# Tuning a minibinder against a Sulfurihydrogenibium OB domain

The target is a transport-associated OB type 1 domain-containing protein from Sulfurihydrogenibium, possibly just one domain of it.

Target sequence: MNTVEGILESFVTADTISNLKIKTELGEFYCLVLETPQTAEYIKVGKNLKLLLKEGDFILTRERIYPFNSFEAKVKEVEVSEILVRVKLTSGKYEFVALITKQEFEHLSIKPEDYVFLFVKATNIILEV

The starting design is a helical minibinder of 71 residues: SIAAIKLESLRKALDRIIELEKDAESVSNREIAEDLATLVRKFVAANPDIMRRVLREGTEEQRKALKKILQ

A model of the two together, with the target as the first chain:
Amino acid sequence: MNTVEGILESFVTADTISNLKIKTELGEFYCLVLETPQTAEYIKVGKNLKLLLKEGDFILTRERIYPFNSFEAKVKEVEVSEILVRVKLTSGKYEFVALITKQEFEHLSIKPEDYVFLFVKATNIILEV
Amino acid sequence: SIAAIKLESLRKALDRIIELEKDAESVSNREIAEDLATLVRKFVAANPDIMRRVLREGTEEQRKALKKILQ
Repeated sequence: MNTVEGILESFVTADTISNLKIKTELGEFYCLVLETPQTAEYIKVGKNLKLLLKEGDFILTRERIYPFNSFEAKVKEVEVSEILVRVKLTSGKYEFVALITKQEFEHLSIKPEDYVFLFVKATNIILEV
Repeated sequence: SIAAIKLESLRKALDRIIELEKDAESVSNREIAEDLATLVRKFVAANPDIMRRVLREGTEEQRKALKKILQ
């Protein structure tokens, strides 16, 4: 499980769903939750939040494709197995582990010291509150 | 009460998933339903008491949908 720290910058609530805009050192992340400011105390501008990101939820790209929920990272190590590849990366003060298929790894031609972009979908971000 | 609001939120999300899944051949509807199912999983992990109330007191369709999401 990967962790990123951030601050709730703003939010939009429609009915029972909120789209949270979270400012981090890696850029802006949008996180969808089935909560409102009336049901969750952490939905408050200025609240410190931790983003929990599963290793298997990252999409890796060679170029920046997504204007949010995406950040550049340097590949440090790859652990290749028959079907899966664990990619260890760094970005600023953070270390990440991404779990991708070997087919994806080969398509991307990832090597240590390469720079890649990681993306995570807003529905897949888990908040530690 | 906050609990009553949360209960209604979960029931509404389940009702929306049920409605979207009526057109099983719509790729768009299935993707939206899966996104909502992910939000429900995050919600019930944080609100196990609300989950248990829906499993006990929800409609037959709501209980079935929630059980499917949790398996």

The target's site combines hydrophobic side chains (Ile17, Leu32, Leu34, Ile126), charged ones (Asp15, Glu35, Lys121) and polar ones (Thr16, Gln38, Thr39, Thr123). The binder meets it with its first two helices and the loop that follows.

All structures here are computed, and every verdict on binding is a prediction from a modeled interface, not a measurement. Each design makes substitutions in the template, meaning the best binder so far.

## 1. Lys6Glu + Ser9Thr

How does Lys6Glu + Ser9Thr change affinity for the target?

Result: It probably lowers it sharply.

In the template's first helix, Lys6 forms a salt bridge with target Glu35 and a hydrogen bond to the backbone of target Thr39, while Ser9 rests against target Thr16. The new design cannot be placed reliably. Repulsion between two glutamates is a plausible cause, but the substitutions are not tested separately.

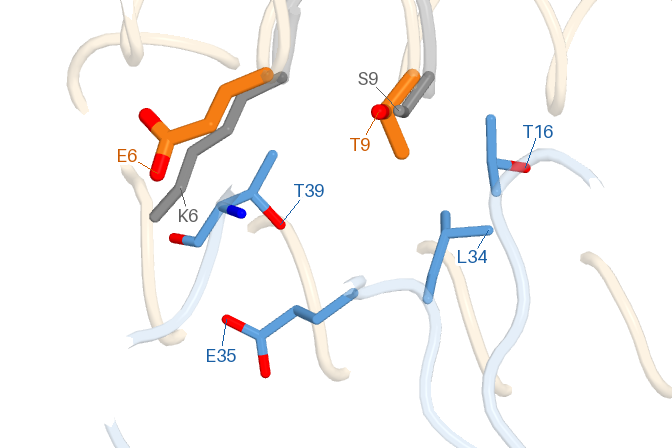
Lys6Glu + Ser9Thr near target Thr16, Leu34, Glu35 and Thr39, with old side chains gray, new ones orange and target residues blue. In every panel, a dashed line is a polar contact in that particular model; the text counts only contacts that most of the models share.

## 2. Ile17Ala

Does Ile17Ala improve binding to the target?

Result: No, predicted binding is worse.

Binder position 17, in helix 1, has no stable target contact with either side chain. Yet binder Leu39 loses its contact with the target's own Ile17. The larger residue may support the helices from within, so that trimming it disturbs the interface indirectly.

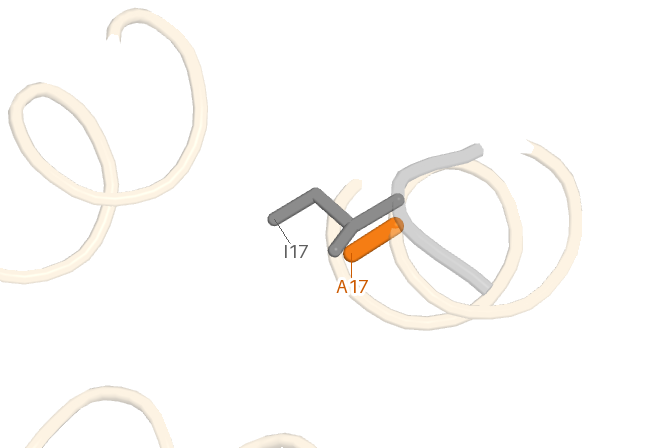
Binder Ile17Ala, with no target residue close enough to draw.

## 3. Lys42Ile

Does Lys42Ile bring about stronger binding than the template's?

Result: No, modeled binding weakens greatly.

From helix 2, Lys42 hydrogen-bonds to the backbone of target Leu32, Thr123 and Ile125 and lies against Ile126. Isoleucine has neither the reach nor the amino group for those bonds, which likely explains why no dependable complex emerges.

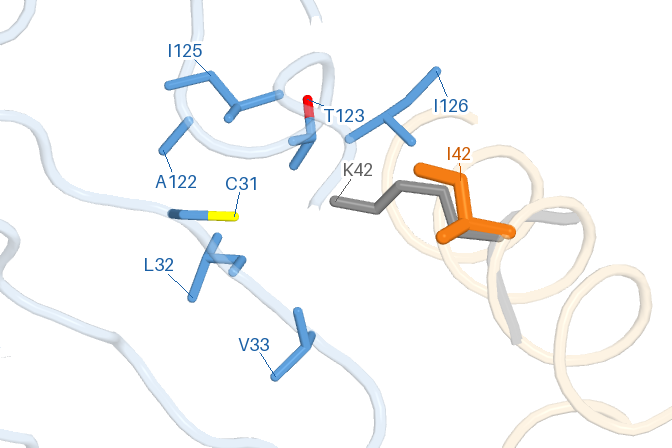
Lys42Ile laid onto the earlier design's pose, among target Cys31, Leu32, Val33, Ala122, Thr123, Ile125 and Ile126.

## 4. Ile2Val + Arg16Ala

How does Ile2Val + Arg16Ala change affinity?

Result: It probably leaves it about the same.

Both positions are in helix 1. Ile2 only grazes target Gln38 and Thr39, and valine settles against Thr39. Position 16 holds no lasting target contact before or after. These seem to be tolerant, peripheral positions, and the template stays.

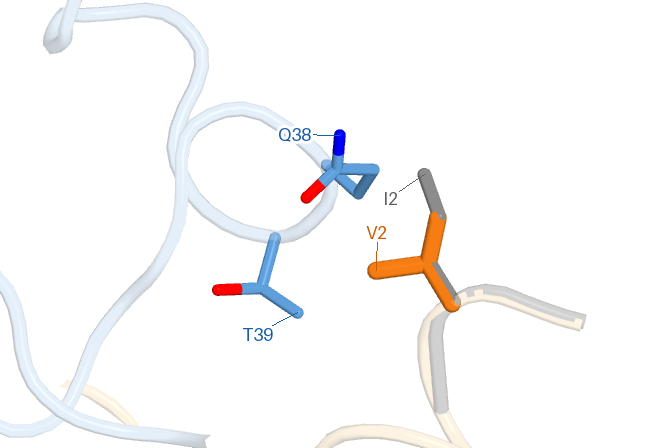
Ile2Val beside target Gln38 and Thr39.

## 5. Ile5Met + Lys6His

Does Ile5Met + Lys6His improve binding?

Result: Yes, predicted binding improves, and this design becomes the template.

Ile5 touches target Thr39, and the longer, flexible methionine reaches Gln38 as well. His6 trades lysine's salt bridge for a hydrogen bond and close packing with target Glu35, keeping the Thr39 contacts. Binder Asn47 loses its hydrogen bond to Glu35. Broader packing may outweigh the losses, though neither substitution can be credited alone.

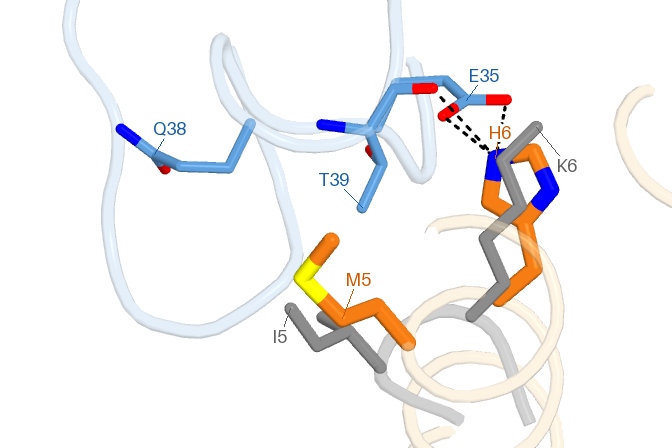
Ile5Met + Lys6His with target Glu35, Gln38 and Thr39.

## 6. Glu8Asn + Asp23Asn

Does Glu8Asn + Asp23Asn give stronger binding than the template's?

Result: No; computed binding roughly matches it.

Neither position 8 in helix 1 nor position 23 in a loop engages the target consistently, before or after. Removing these two negative charges appears to matter little, and the pair is not kept.

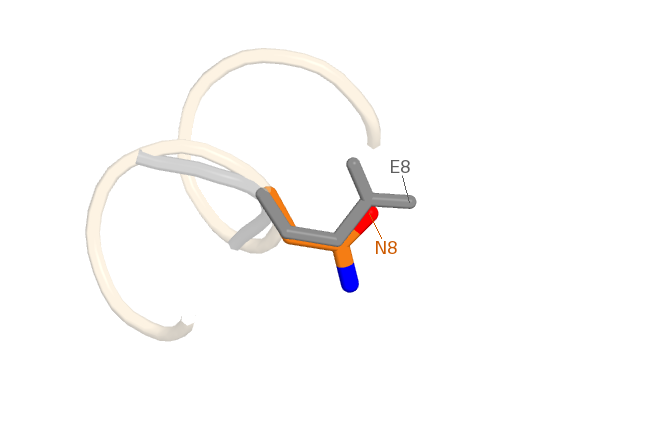
Glu8Asn, with no target residue near enough to be shown.

## 7. Asn47Tyr

How does Asn47Tyr change affinity?

Result: It probably lowers it.

Asn47, in the loop after helix 2, now only brushes target Glu35. Tyrosine hydrogen-bonds to that glutamate and leans against it, but binder His6 loses its packing there. The two rings may be competing for one target side chain.

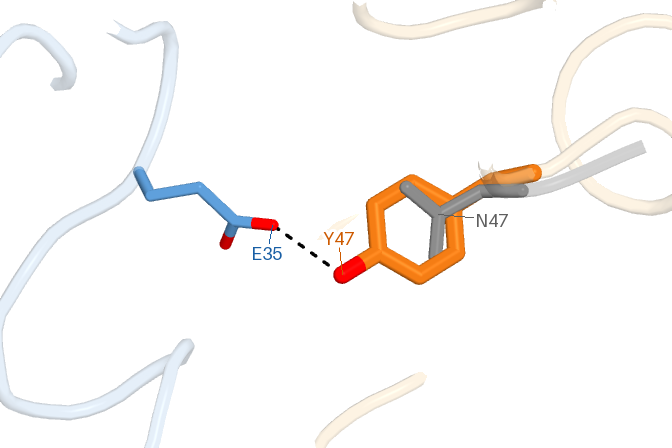
Asn47Tyr next to target Glu35.

## 8. Leu36Ile + Phe43Leu

Does Leu36Ile + Phe43Leu improve binding?

Result: No, it is expected to make binding much worse.

In helix 2, Leu36 makes slight contact with target Ile17, and Phe43 covers target Leu34. With both replaced, the binder's position becomes uncertain. Leucine may be too small to replace the ring, or isoleucine's branching may disturb the helix; this design cannot distinguish the two.

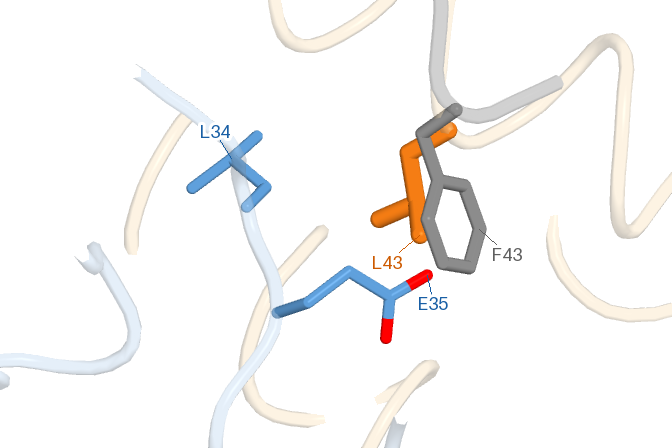
Phe43Leu near target Leu34 and Glu35.

## 9. Leu10Ser

Does Leu10Ser bring about stronger binding?

Result: No, predicted binding falls steeply.

Leu10, in helix 1, only skims target Leu34, yet the serine design finds no trustworthy placement. So light a contact does not explain the loss. Leucine may also fill space between the binder's helices that a small polar residue leaves empty.

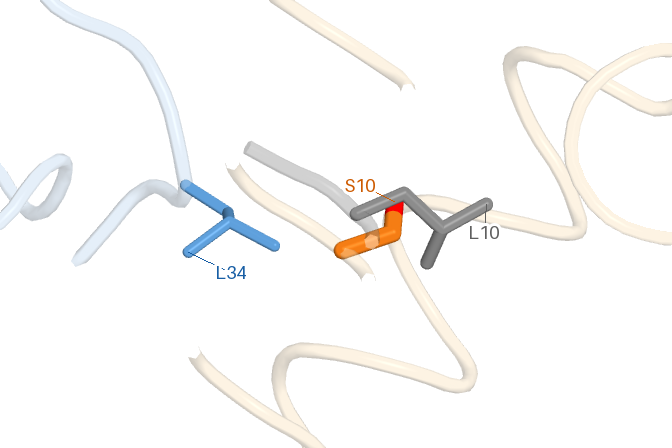
Leu10Ser beside target Leu34.

## 10. Ala46Arg

How does Ala46Arg change affinity?

Result: It probably reduces it.

Ala46, at the end of helix 2, makes no regular target contact. Arginine lies along target Glu35, forms a salt bridge with it and hydrogen-bonds to the backbone of target Leu127. However, binder His6 loses both its hydrogen bond and its packing with Glu35. The new contacts apparently cost more than they bring.

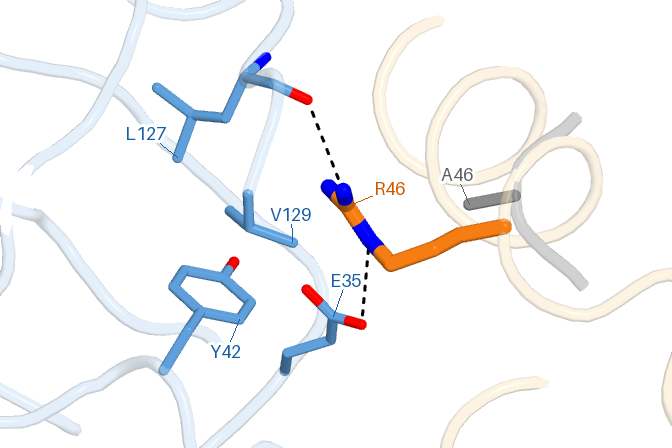
Ala46Arg with target Glu35, Tyr42, Leu127 and Val129.

## 11. His6Gln + Phe43Val

Does His6Gln + Phe43Val improve binding?

Result: No, modeled binding is far worse.

The template's His6 engages target Glu35 and Thr39, and Phe43 meets target Leu34. The new design has no well-defined bound arrangement. As in design 8, shrinking Phe43 accompanies a large loss, suggesting that the ring matters, but again a second substitution could be responsible.

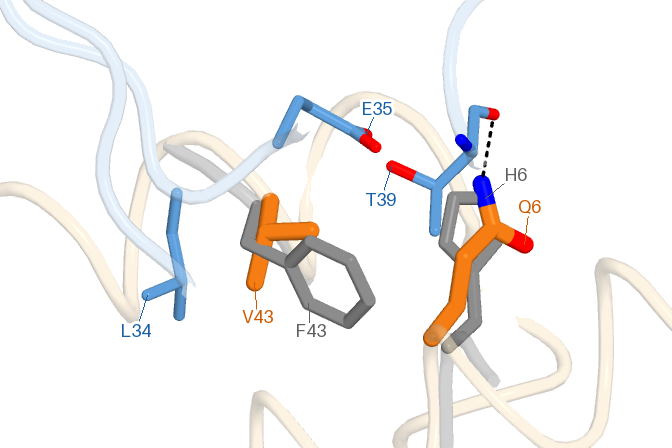
His6Gln + Phe43Val near target Leu34, Glu35 and Thr39.

## 12. Leu10Tyr

Does Leu10Tyr produce stronger binding than the template's?

Result: No, computed binding is much weaker.

A bulky ring replaces the leucine at the edge of target Leu34, and the complex cannot be modeled with confidence. Since the smaller serine also fares badly, position 10 seems to need a hydrophobic side chain of about leucine's size.

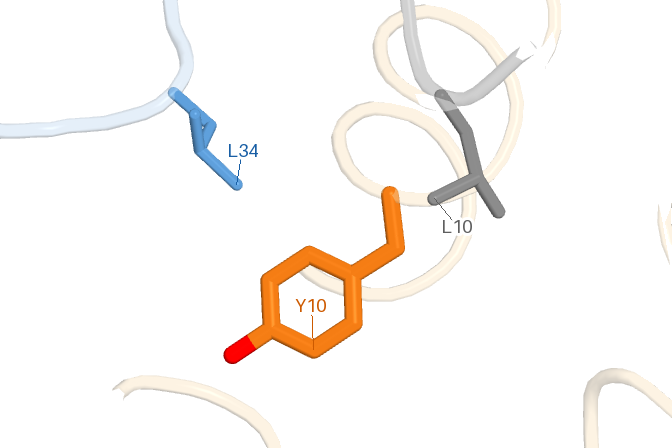
Leu10Tyr beside target Leu34.

## 13. Leu10Ala + Asp35Glu

How does Leu10Ala + Asp35Glu change affinity?

Result: It probably lowers it greatly.

Asp35, in helix 2, forms a salt bridge with target Lys121 and touches Thr123. Glutamate keeps the charge but adds length, while alanine removes most of the side chain near target Leu34. No reliable docking results. Given designs 9 and 12, losing Leu10 could suffice, so Asp35Glu cannot be judged.

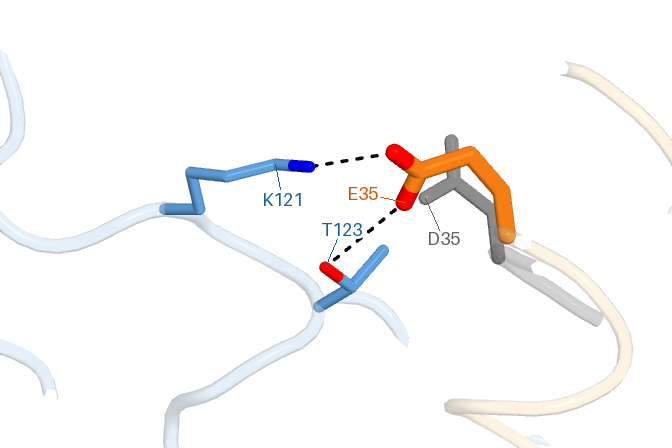
Asp35Glu near target Lys121 and Thr123.

## 14. His6Lys + Ala46Arg

Does His6Lys + Ala46Arg improve binding?

Result: Yes, binding is predicted to improve, making this the new template.

Arg46 again gains packing and a salt bridge with target Glu35, plus the backbone hydrogen bond to Leu127. The restored Lys6 gives up histidine's hydrogen bonds and simply rests on target Thr39, which binder Met5 no longer contacts.

This design differs from design 10 only at position 6, so Arg46 fares better alongside lysine than histidine. Flexible lysine may more readily leave Glu35 to the arginine.

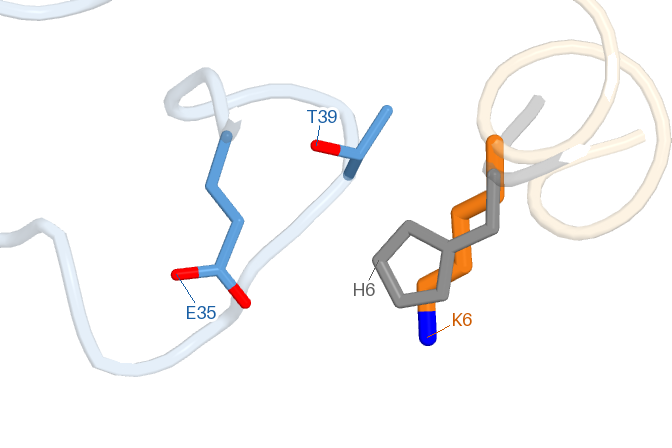
His6Lys with target Glu35 and Thr39.

## 15. Leu39Phe

Does Leu39Phe bring about stronger binding?

Result: No, expected binding drops sharply.

Leu39, in helix 2, nestles among target Ile17, Leu32 and Thr123. Phenylalanine is also hydrophobic, but leaves the binder without a credible placement. The ring is probably too large for this hollow.

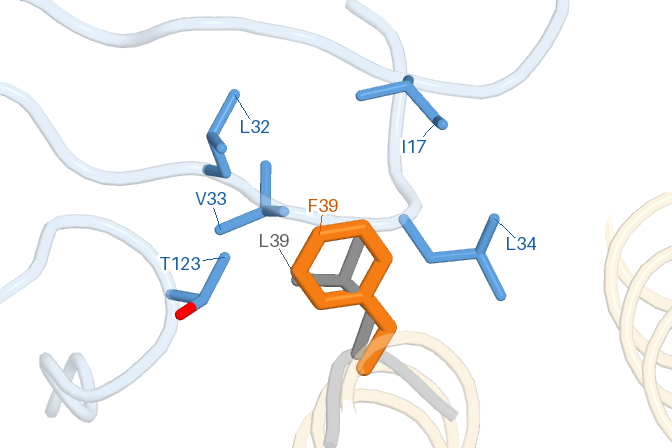
Leu39Phe among target Ile17, Leu32, Val33, Leu34 and Thr123.

## 16. Leu39Glu

How does Leu39Glu change affinity?

Result: It probably lowers it by a wide margin.

Glutamate retains the contact with target Leu32 but loses Ile17 and Thr123. A new contact between binder Lys12 and target Thr16 does not compensate. Burying a charge in this largely nonpolar patch is likely costly. Together with design 15, this suggests that position 39 needs both leucine's shape and its hydrophobicity.

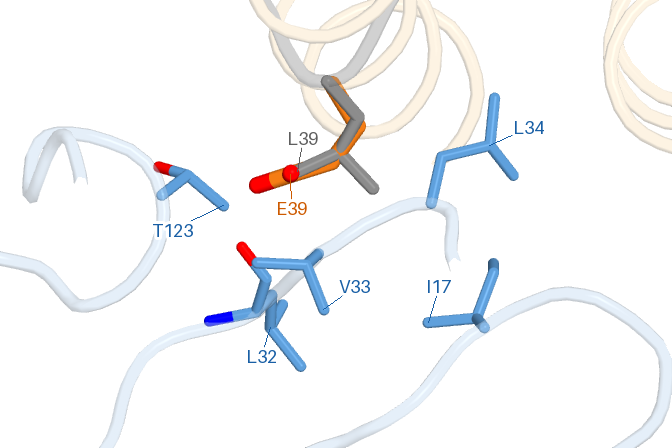
Leu39Glu among target Ile17, Leu32, Val33, Leu34 and Thr123.

## 17. Asn47Tyr

Does Asn47Tyr improve binding on the current template?

Result: Yes, modeled binding improves, and the substitution is carried forward.

As in design 7, a faint contact with target Glu35 becomes a hydrogen bond with packing. This time no other contact is lost. The template now has Lys6 and Arg46, so tyrosine presumably complements the arginine with no histidine to displace.

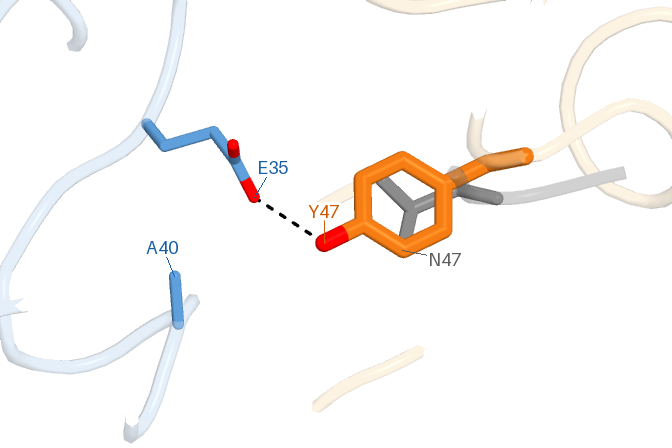
Asn47Tyr near target Glu35 and Ala40.

## 18. Met5Glu + Ser9Leu

Does Met5Glu + Ser9Leu give stronger binding than the template's?

Result: No, predicted binding weakens.

Met5 lies against target Gln38, whereas glutamate makes only glancing contact with Gln38 and Thr39. Leu9 keeps serine's contact with target Thr16 and adds Glu35 and Thr39. Binder Lys12 gains a contact with Thr16 but loses its salt bridge to target Asp15, and Arg46 loses its bridge to Glu35. Those broken bridges may explain the decline, though either substitution could cause them.

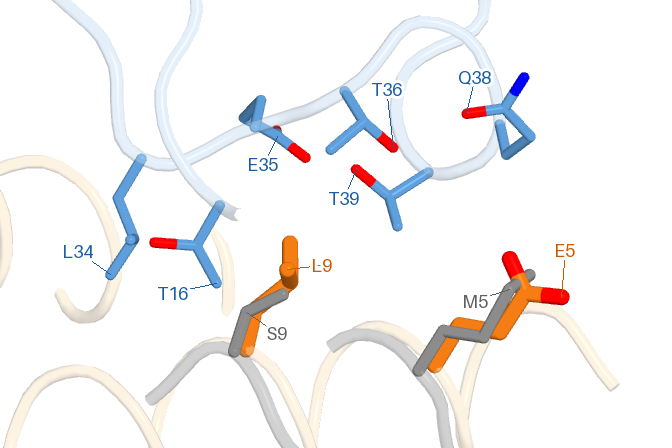
Met5Glu + Ser9Leu with target Thr16, Leu34, Glu35, Thr36, Gln38 and Thr39.

## What the target wants

The best binder is design 17, which differs from the start by Ile5Met + Ala46Arg + Asn47Tyr. Its interface is modeled with confidence, and its predicted binding is far better than the starting design's.

Final sequence: SIAAMKLESLRKALDRIIELEKDAESVSNREIAEDLATLVRKFVARYPDIMRRVLREGTEEQRKALKKILQ

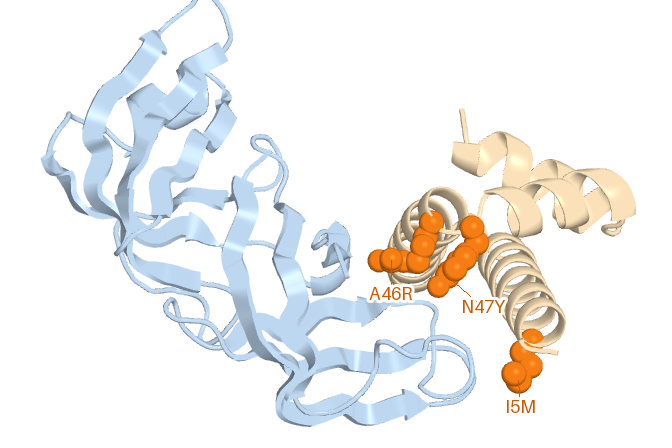
The whole final complex, with the target pale blue, the binder pale orange and side chains that differ from the start as orange spheres.

The predictions favor an interface anchored by helix 2: leucine at binder position 39 against target Ile17, Leu32 and Thr123, and lysine at 42 bonding to the target's backbone. Phe43 over target Leu34 looks worth keeping, although it is never changed alone. Binder Leu10 and Ile17 appear to provide hydrophobic support despite little direct contact.

Around that center, the models favor Arg46 and Tyr47 sharing target Glu35, with Lys6 on target Thr39 and Met5 on target Gln38. Salt bridges from binder Lys12 to target Asp15 and from binder Asp35 to target Lys121 flank the site. Binder positions 2, 8, 16 and 23 seem tolerant.

The predictions disfavor a bulky ring or negative charge at binder position 39, losing the amino group at 42, resizing Leu10, trimming binder Ile17 and, less certainly, an acid at 6. They also disfavor adding Arg46 or Tyr47 while His6 holds target Glu35: a new contact should be weighed against whatever it displaces.